Designing a nanobody against a HigA antidote protein

A tyrosine, the only aromatic residue of the site, sits on a helix beside a leucine and just ahead of three acidic residues. It belongs to the target, a HigA family addiction module antidote protein from Prevotellaceae, or possibly one domain of it. All structures and binding effects described here are computed predictions, and none has been measured.

Target sequence: MITLKDVDPNMIANNLTPQHVSAPGYLLADEIAERGITVERFAQLTGIDAESLRGIIDGQAPITPAHAMIFEAALGIRANIWLGLQADYDMQKERSNKSFVERLRSIRKIAAVL

Starting nanobody: EVQLLESGGGEVQPGGSLRLSCAASGFTLSSSRMSWYRQAPGKQREWVSIIMPRGFIFYAESVKGRFTISRDNAKNTLYLQMSSLRAEDTAVYYCARVSGRFGLDFEYARVDYWGQGTLVTVKP

A model of the two together, with the target as the first chain:
Amino acid sequence: MITLKDVDPNMIANNLTPQHVSAPGYLLADEIAERGITVERFAQLTGIDAESLRGIIDGQAPITPAHAMIFEAALGIRANIWLGLQADYDMQKERSNKSFVERLRSIRKIAAVL
Amino acid sequence: EVQLLESGGGEVQPGGSLRLSCAASGFTLSSSRMSWYRQAPGKQREWVSIIMPRGFIFYAESVKGRFTISRDNAKNTLYLQMSSLRAEDTAVYYCARVSGRFGLDFEYARVDYWGQGTLVTVKP
């Protein structure tokens, strides 16, 4: 059995209720839209090129630690929140990968006799 | 005209479950930041949970793992599934549409509209 103690147990329990986990860049898009600024303006303010920001917003590119620190400085949402959302998104994608899940079950069988 | 109509409150034993509903009209629920708040007798209204337009979900520490916020965009309805209820969960629960900048705790959002509230009583 794989333990998920390094993941918030409340988030794991909530994932047992059918819930789509969105790419964390969608939160970025929502926050800049709520402030009434464009992706292009946010790019100018942060020094992150607009193409890179669109990749994050579209879920095509991950939020890195450098991005998370910049977003904290610009938006007041702590870097750890951005990185946690990215980790949750990446974990949900892996859990939807059937062959990987089957591999994890095989690993667990081996570990049970160690 | 914006309306938020809560339902599903009632009496329940400790450890029990309830599902609260909030029917929204006058706006598209999925385009808004939607939240649940609660107010226990003699206490300040406190934030419970929020769902963002694109589906990000956050909970107050006191309800994590026991409450699940969700929505049905086709029915324009917000839900709060409550389980493992405790006496301290007794409160009037409010559906809210929120706006403005969010701080790091998501607790400081400005509430644009409140529902009327629905009473949840967890018997001692």

Numbering runs sequentially along each chain and follows no antibody scheme. Every substitution is in the binder, and each mutant is compared with the parent, the best design so far.

1. What do I57P and Y59W in CDR2 do together with R101Y in CDR3? Prediction: The mutant is expected to be a weaker binder and is dropped. Binder Arg101 lies against target Arg35 despite their like charges, while binder Ile57 and Tyr59 hardly engage. The mutant cannot be placed reliably, so backbone strain from proline is only a possible cause.

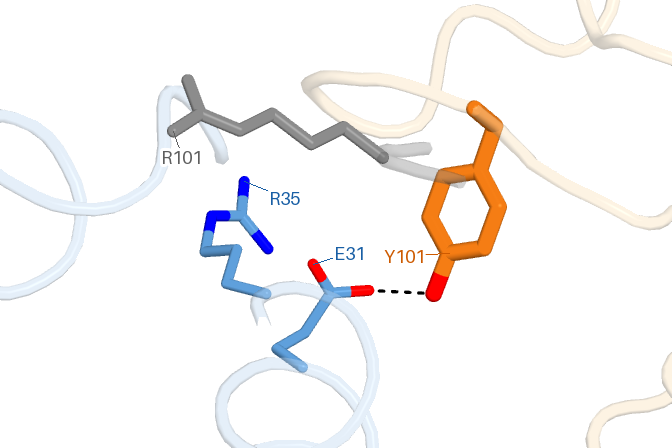
R101Y is shown near target Glu31 and Arg35, with the old side chain gray, the new one orange and target residues blue. Dashes in these pictures mark polar contacts in a single prediction; the text goes by what most predictions agree on, which may be fewer bonds.

2. What about Y59R in CDR2 with F106I in CDR3? Prediction: The pair is predicted to be tolerated, without gain, and the parent stays. Neither position holds a steady contact before or after, which may explain the indifference.

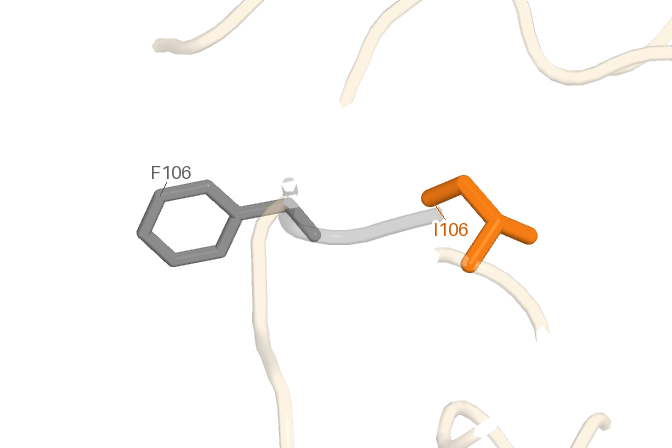
F106I is shown, with no target residue close enough to draw.

3. How do R54I, I57V and F102R fare? Prediction: Binding is expected to be about the same, so none is kept. In CDR2, binder Arg54 gives up its salt bridge to target Asp30, and isoleucine rests on target Tyr26 and Leu27. Binder Arg33 in CDR1 picks up that aspartate, perhaps compensating. The other two positions remain peripheral.

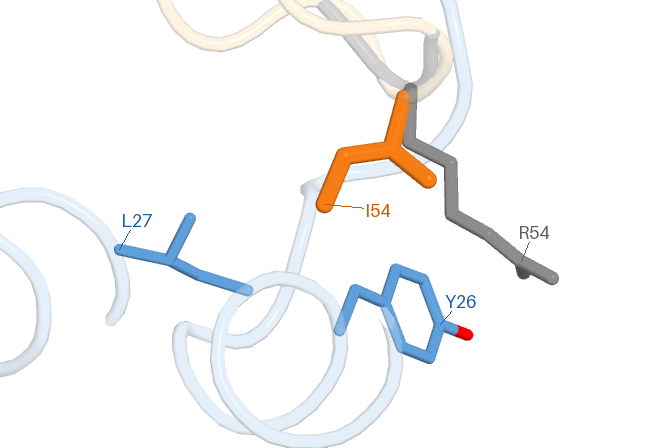
R54I is shown with target Tyr26 and Leu27.

4. What follows from G100H, R101E and L104Q in CDR3? Prediction: The set is predicted to be damaging and is discarded. In the parent, binder Gly100 makes a backbone hydrogen bond to target Glu34, and binder Leu104 lies along target Gly76, Ile77 and Arg78. Glutamate might seem to suit nearby target Arg35, but no dependable pose emerges to test that idea.

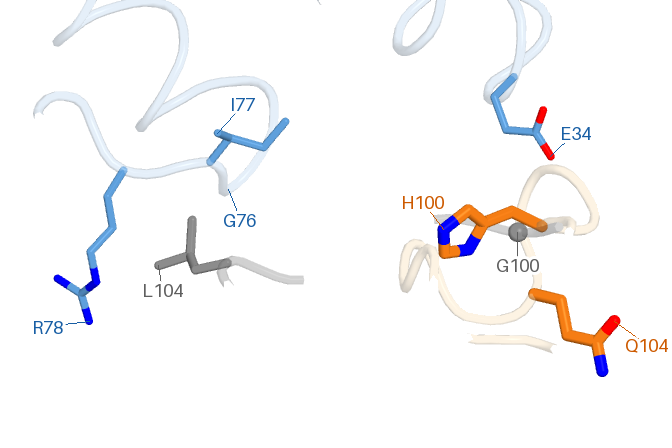
L104Q and G100H are shown with target Glu34, Gly76, Ile77 and Arg78.

5. Does pairing M52L in CDR2 with G100R matter? Prediction: These substitutions are predicted to be neutral and are not retained. Binder residue 52 only grazes the target either way. Binder Arg100 loses glycine's hydrogen bond to target Glu34, possibly offset by a new salt bridge from binder Arg101 to target Glu31.

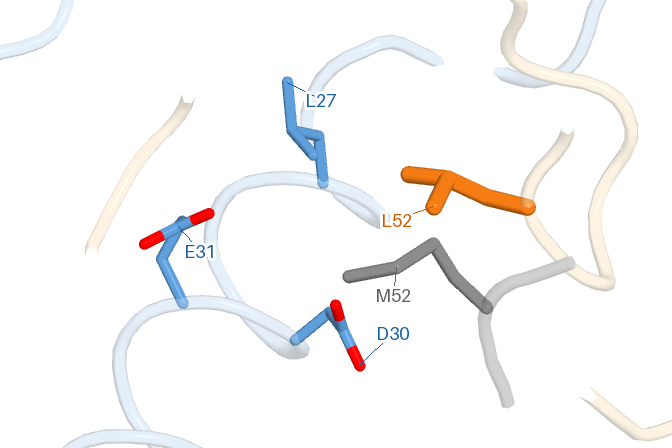
M52L is shown with target Leu27, Asp30 and Glu31.

6. What is the effect of I57T, S99A and G103K? Prediction: This mutant is expected to be a stronger binder and becomes the parent. All three positions have little or no contact before or after, so their own contacts do not explain the gain. The pose shifts, bringing binder Arg33 against target Glu31 and binder Phe102 against target Gly76.

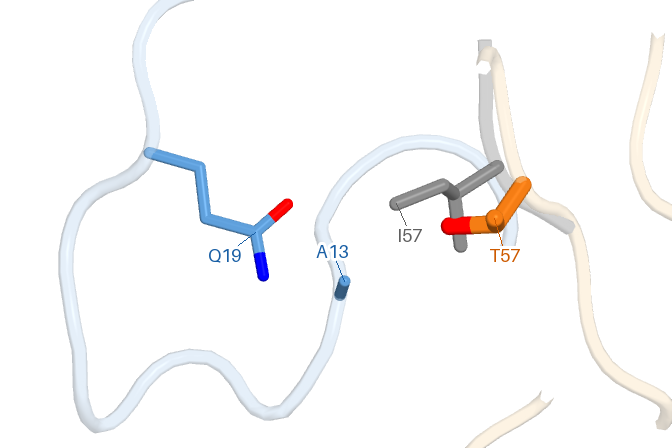
I57T is shown with target Ala13 and Gln19.

7. What happens when F56S, F58I and R101G shrink three side chains? Prediction: The combination is predicted to be advantageous and is carried forward. In CDR2, binder Ser56 trades the ring's broad packing for a hydrogen bond to the backbone of target Leu27. Binder Ile58 keeps target Ile81 and Leu85 and adds Leu27, a good match for an aliphatic side chain. Binder Gly101 removes a positive charge near target Arg35. Any of these could contribute.

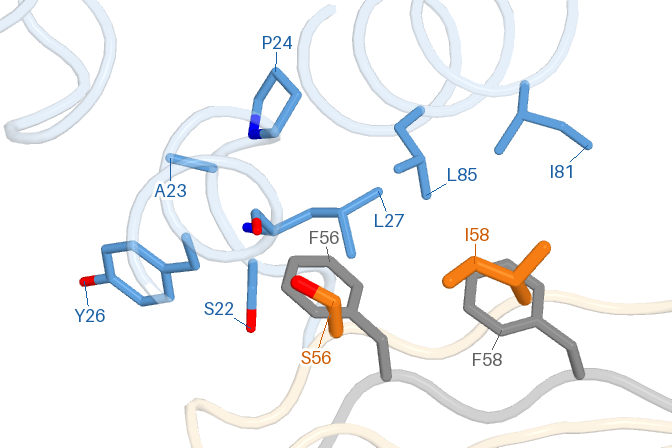
F56S and F58I are shown with target Ser22, Ala23, Pro24, Tyr26, Leu27, Ile81 and Leu85.

8. How does this parent respond to R54I and G101R? Prediction: A much weaker binder is expected, and the parent stays. Binder Arg54 now holds target Asp30 by both a salt bridge and a backbone hydrogen bond, so it may be harder to replace than in mutant 3. Restoring binder Arg101 could also repel target Arg35. The mutant has no reliable pose to distinguish these explanations.

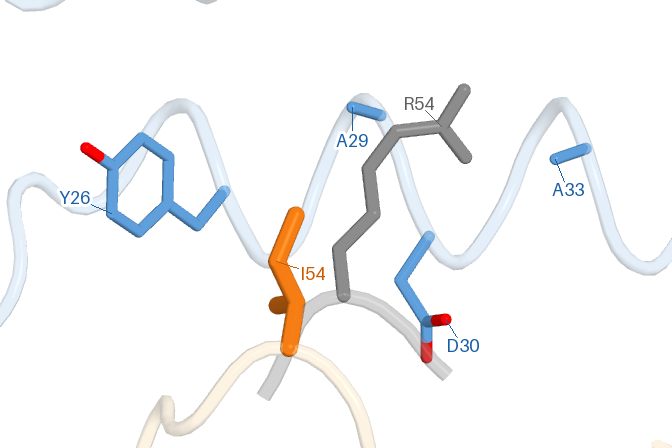
R54I is shown with target Tyr26, Ala29, Asp30 and Ala33.

9. What do M52L, G100R and R110N bring? Prediction: They are predicted to be severely damaging and are dropped. Binder Leu52 keeps methionine's partners, binder Arg100 gains a salt bridge to target Glu34, and CDR3 residue 110 has no steady contact either way. However, binder Pro53 loses its packing on target Asp30 and binder Arg54 its backbone hydrogen bond there, which may outweigh the new charge pair.

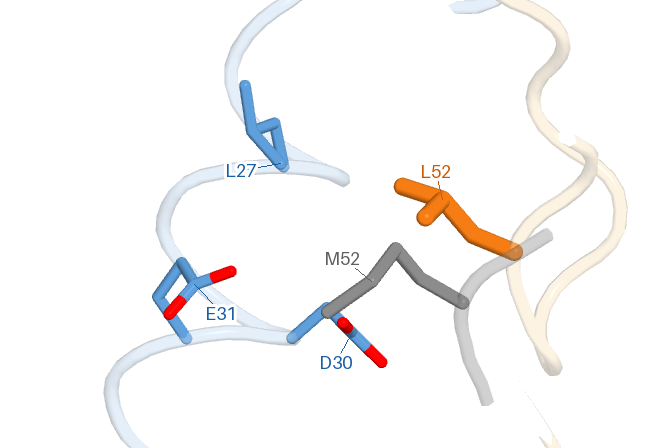
M52L is shown with target Leu27, Asp30 and Glu31.

10. What comes of P53K, I58F and F102R? Prediction: The mutant is expected to bind far more weakly and is set aside. Three packing contacts are at stake: binder Pro53 on target Asp30, binder Ile58 on the patch around target Leu27, and binder Phe102 on target Glu31 and Ile77. Where the replacements would sit is uncertain.

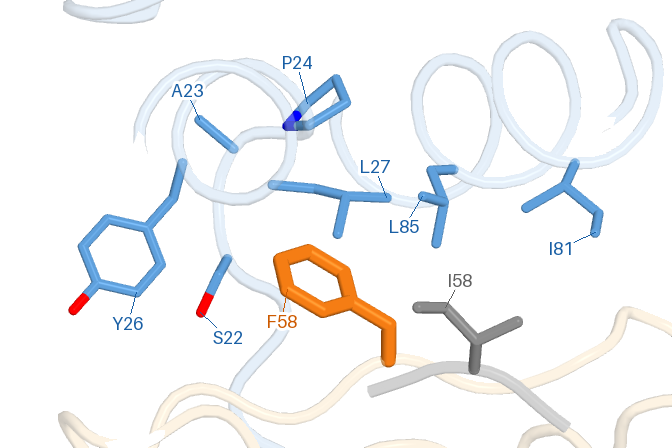
I58F is shown with target Ser22, Ala23, Pro24, Tyr26, Leu27, Ile81 and Leu85.

11. How do M52L, S56F and F102A compare with the parent? Prediction: The trio is predicted to be very damaging and is not kept. Binder Phe56 regains hydrophobic packing and Leu52 keeps its partners, but Ala102 loses the packing and backbone hydrogen bond of phenylalanine. As in mutant 9, which shares M52L, CDR2 loses contacts with target Asp30, although neither mutant isolates that substitution.

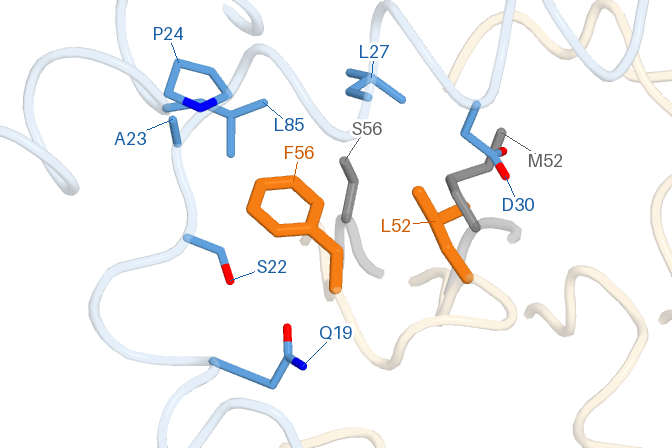
S56F and M52L are shown with target Gln19, Ser22, Ala23, Pro24, Leu27, Asp30 and Leu85.

12. What if G100R comes with F102V? Prediction: A stronger binder is expected, and both substitutions pass into the parent. Binder Arg100 forms a salt bridge with target Glu34, while binder Gly101 takes over the backbone hydrogen bond to it. This double hold may outweigh the contacts that binder Val102 gives up. Given mutants 5 and 9, the value of G100R appears to depend on its surroundings.

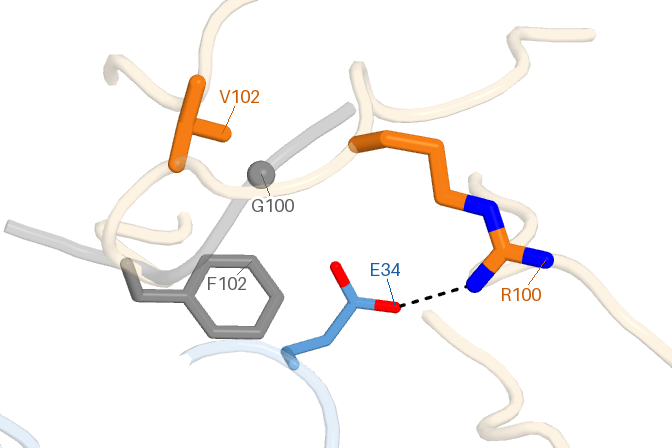
F102V and G100R are shown with target Glu34.

13. What do two leucines, R100L and G101L, do here? Prediction: They are predicted to be highly damaging and are rejected. Leucine cannot replace the salt bridge to target Glu34, and glycine's flexibility may be needed for the neighboring hydrogen bond. Both remain inferences, since the mutant finds no convincing pose.

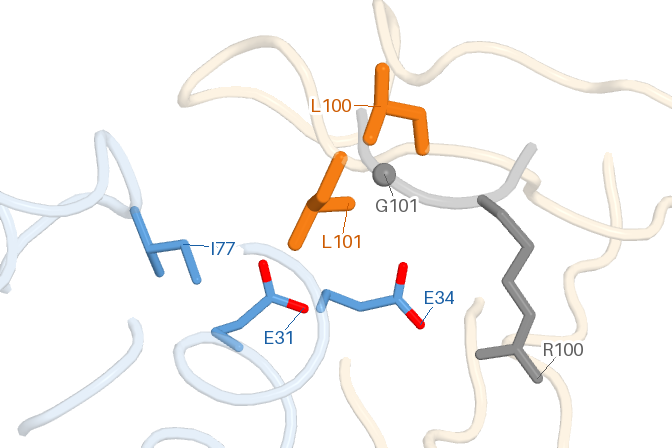
G101L and R100L are shown with target Glu31, Glu34 and Ile77.

14. And leucines introduced by S56L and F106L? Prediction: This pair is predicted to be advantageous and gives the new parent. Binder Leu56 exchanges serine's hydrogen bond for packing across target Ser22, Pro24, Tyr26, Leu27 and Leu85, a largely nonpolar surface that plausibly suits it. Binder residue 106 lets go of target Ile77 and Ile81. Elsewhere, binder Lys103 meets target Leu75, and framework Asn73 hydrogen bonds to target Asn14.

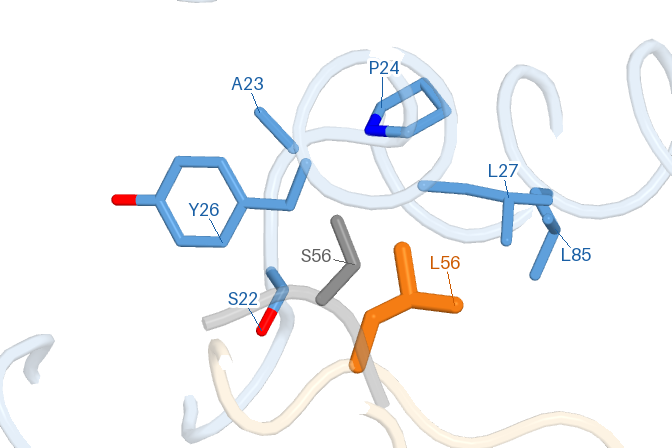
S56L is shown with target Ser22, Ala23, Pro24, Tyr26, Leu27 and Leu85.

15. What results from P53R, R54Y and L104R? Prediction: The mutant is expected to be a far weaker binder, so the parent stands. Binder Arg53 gains salt bridges to target Asp30 and Glu34, but binder Tyr54 lacks arginine's polar bonds to that aspartate. Binder Arg104 abandons target Glu31 and Ile77 and merely brushes target Arg35. The new charge pairs apparently cannot repay these losses.

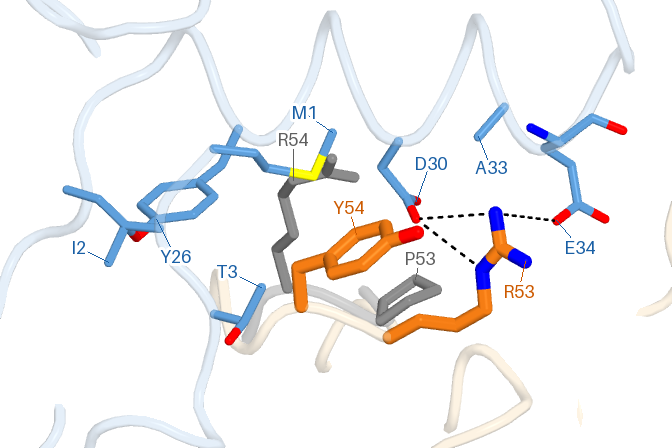
R54Y and P53R are shown with target Met1, Ile2, Thr3, Tyr26, Asp30, Ala33 and Glu34.

16. How do L56F and K103G affect binding? Prediction: Together they are predicted to be strongly damaging, and neither is kept. Binder Phe56 misses target Pro24, and binder Gly103 loses lysine's packing on target Leu75 and Gly76. Binder Met52, Pro53 and Arg54 also shed contacts, perhaps because the larger ring displaces CDR2.

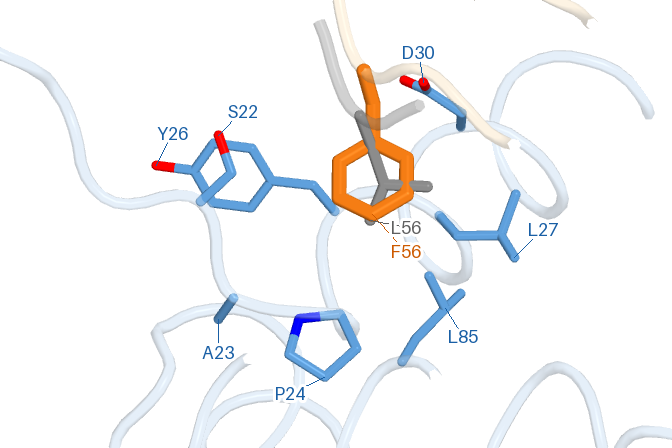
L56F is shown with target Ser22, Ala23, Pro24, Tyr26, Leu27, Asp30 and Leu85.

17. What about R33E with G101Y and L104F? Prediction: Much weaker binding is expected, and the set is discarded. Binder Arg33 pairs with target Glu31 and Glu34, which would probably repel a glutamate. The two new rings might also crowd CDR3, but no trustworthy pose is available to show it.

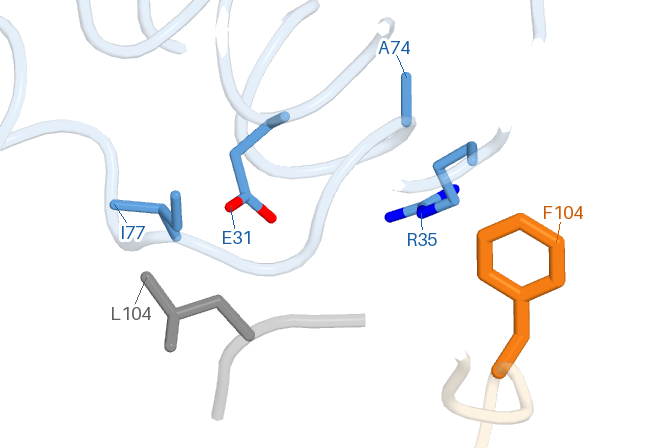
L104F is shown with target Glu31, Arg35, Ala74 and Ile77.

18. What happens when I58F joins L56F and K103G? Prediction: This too is predicted to be very damaging, leaving the parent unchanged. Binder Phe56 loses target Tyr26, binder Phe58 loses target Leu27, and binder Gly103 again forfeits lysine's packing. Mutant 16 fares poorly without I58F, so that substitution's share is unclear.

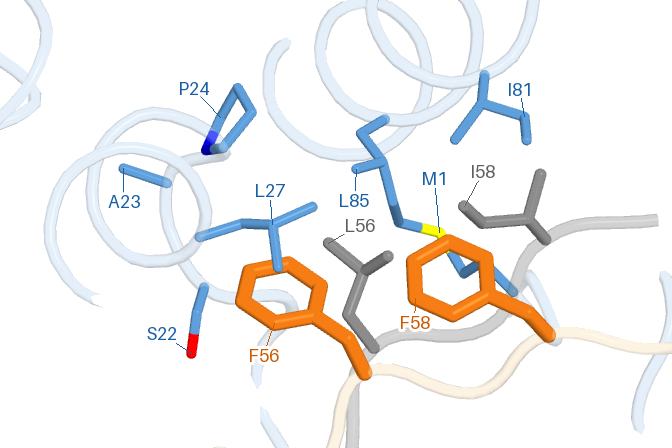
L56F and I58F are shown with target Met1, Ser22, Ala23, Pro24, Leu27, Ile81 and Leu85.

19. Where do P53I and L56S lead? Prediction: The mutant is expected to be a much weaker binder and is dropped. It replaces the binder's proline on target Asp30 and its leucine on the nonpolar patch, and cannot be positioned with confidence. Serine serves in earlier parents, so losing proline's rigidity may matter alongside losing leucine's packing.

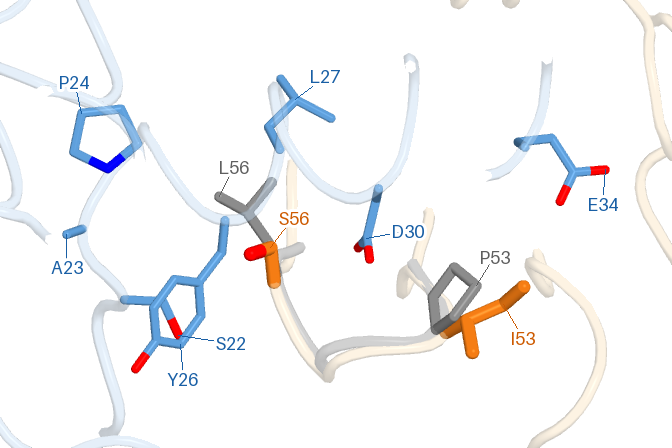
L56S and P53I are shown with target Ser22, Ala23, Pro24, Tyr26, Leu27, Asp30 and Glu34.

The best design is mutant 14, which has a confidently modelled interface and is expected to be a far stronger binder than the start. Relative to the start, it carries F56L, I57T, F58I, S99A, G100R, R101G, F102V, G103K and F106L.

Its sequence: EVQLLESGGGEVQPGGSLRLSCAASGFTLSSSRMSWYRQAPGKQREWVSIIMPRGLTIYAESVKGRFTISRDNAKNTLYLQMSSLRAEDTAVYYCARVARGVKLDLEYARVDYWGQGTLVTVKP

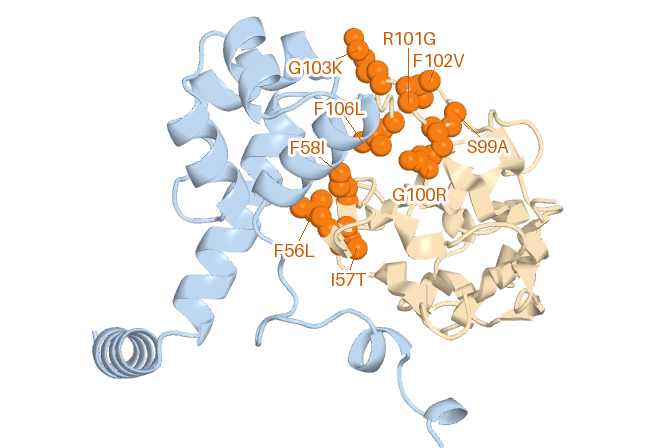
The whole final complex is shown with the target pale blue, the binder pale orange and side chains that differ from the start as orange spheres.

What does this target want from a binder? Because substitutions always come in groups, the preferences at single positions are inferred. The predictions favor arginines facing the acidic helix: binder Arg33 on target Glu31 and Glu34, binder Arg54 on target Asp30, and binder Arg100 on target Glu34. Binder Met52 and Pro53 fit against the same helix, and binder Gly101 adds a backbone hydrogen bond.

On the nonpolar patch around target Leu27 and Leu85, they favor medium aliphatic side chains, binder Leu56 and Ile58. Binder Lys103 and Leu104 cover target Leu75 to Ile77, while framework Lys64 and Asn73 add polar links to target Asp88 and Asn14, respectively.

The predictions disfavor combinations that return phenylalanine to binder position 56 or 58, replace binder Pro53 or Gly101, strip the side chain from binder Lys103, or put an acid at binder position 33. They also disfavor gaining a salt bridge at the cost of CDR2's fit around target Asp30.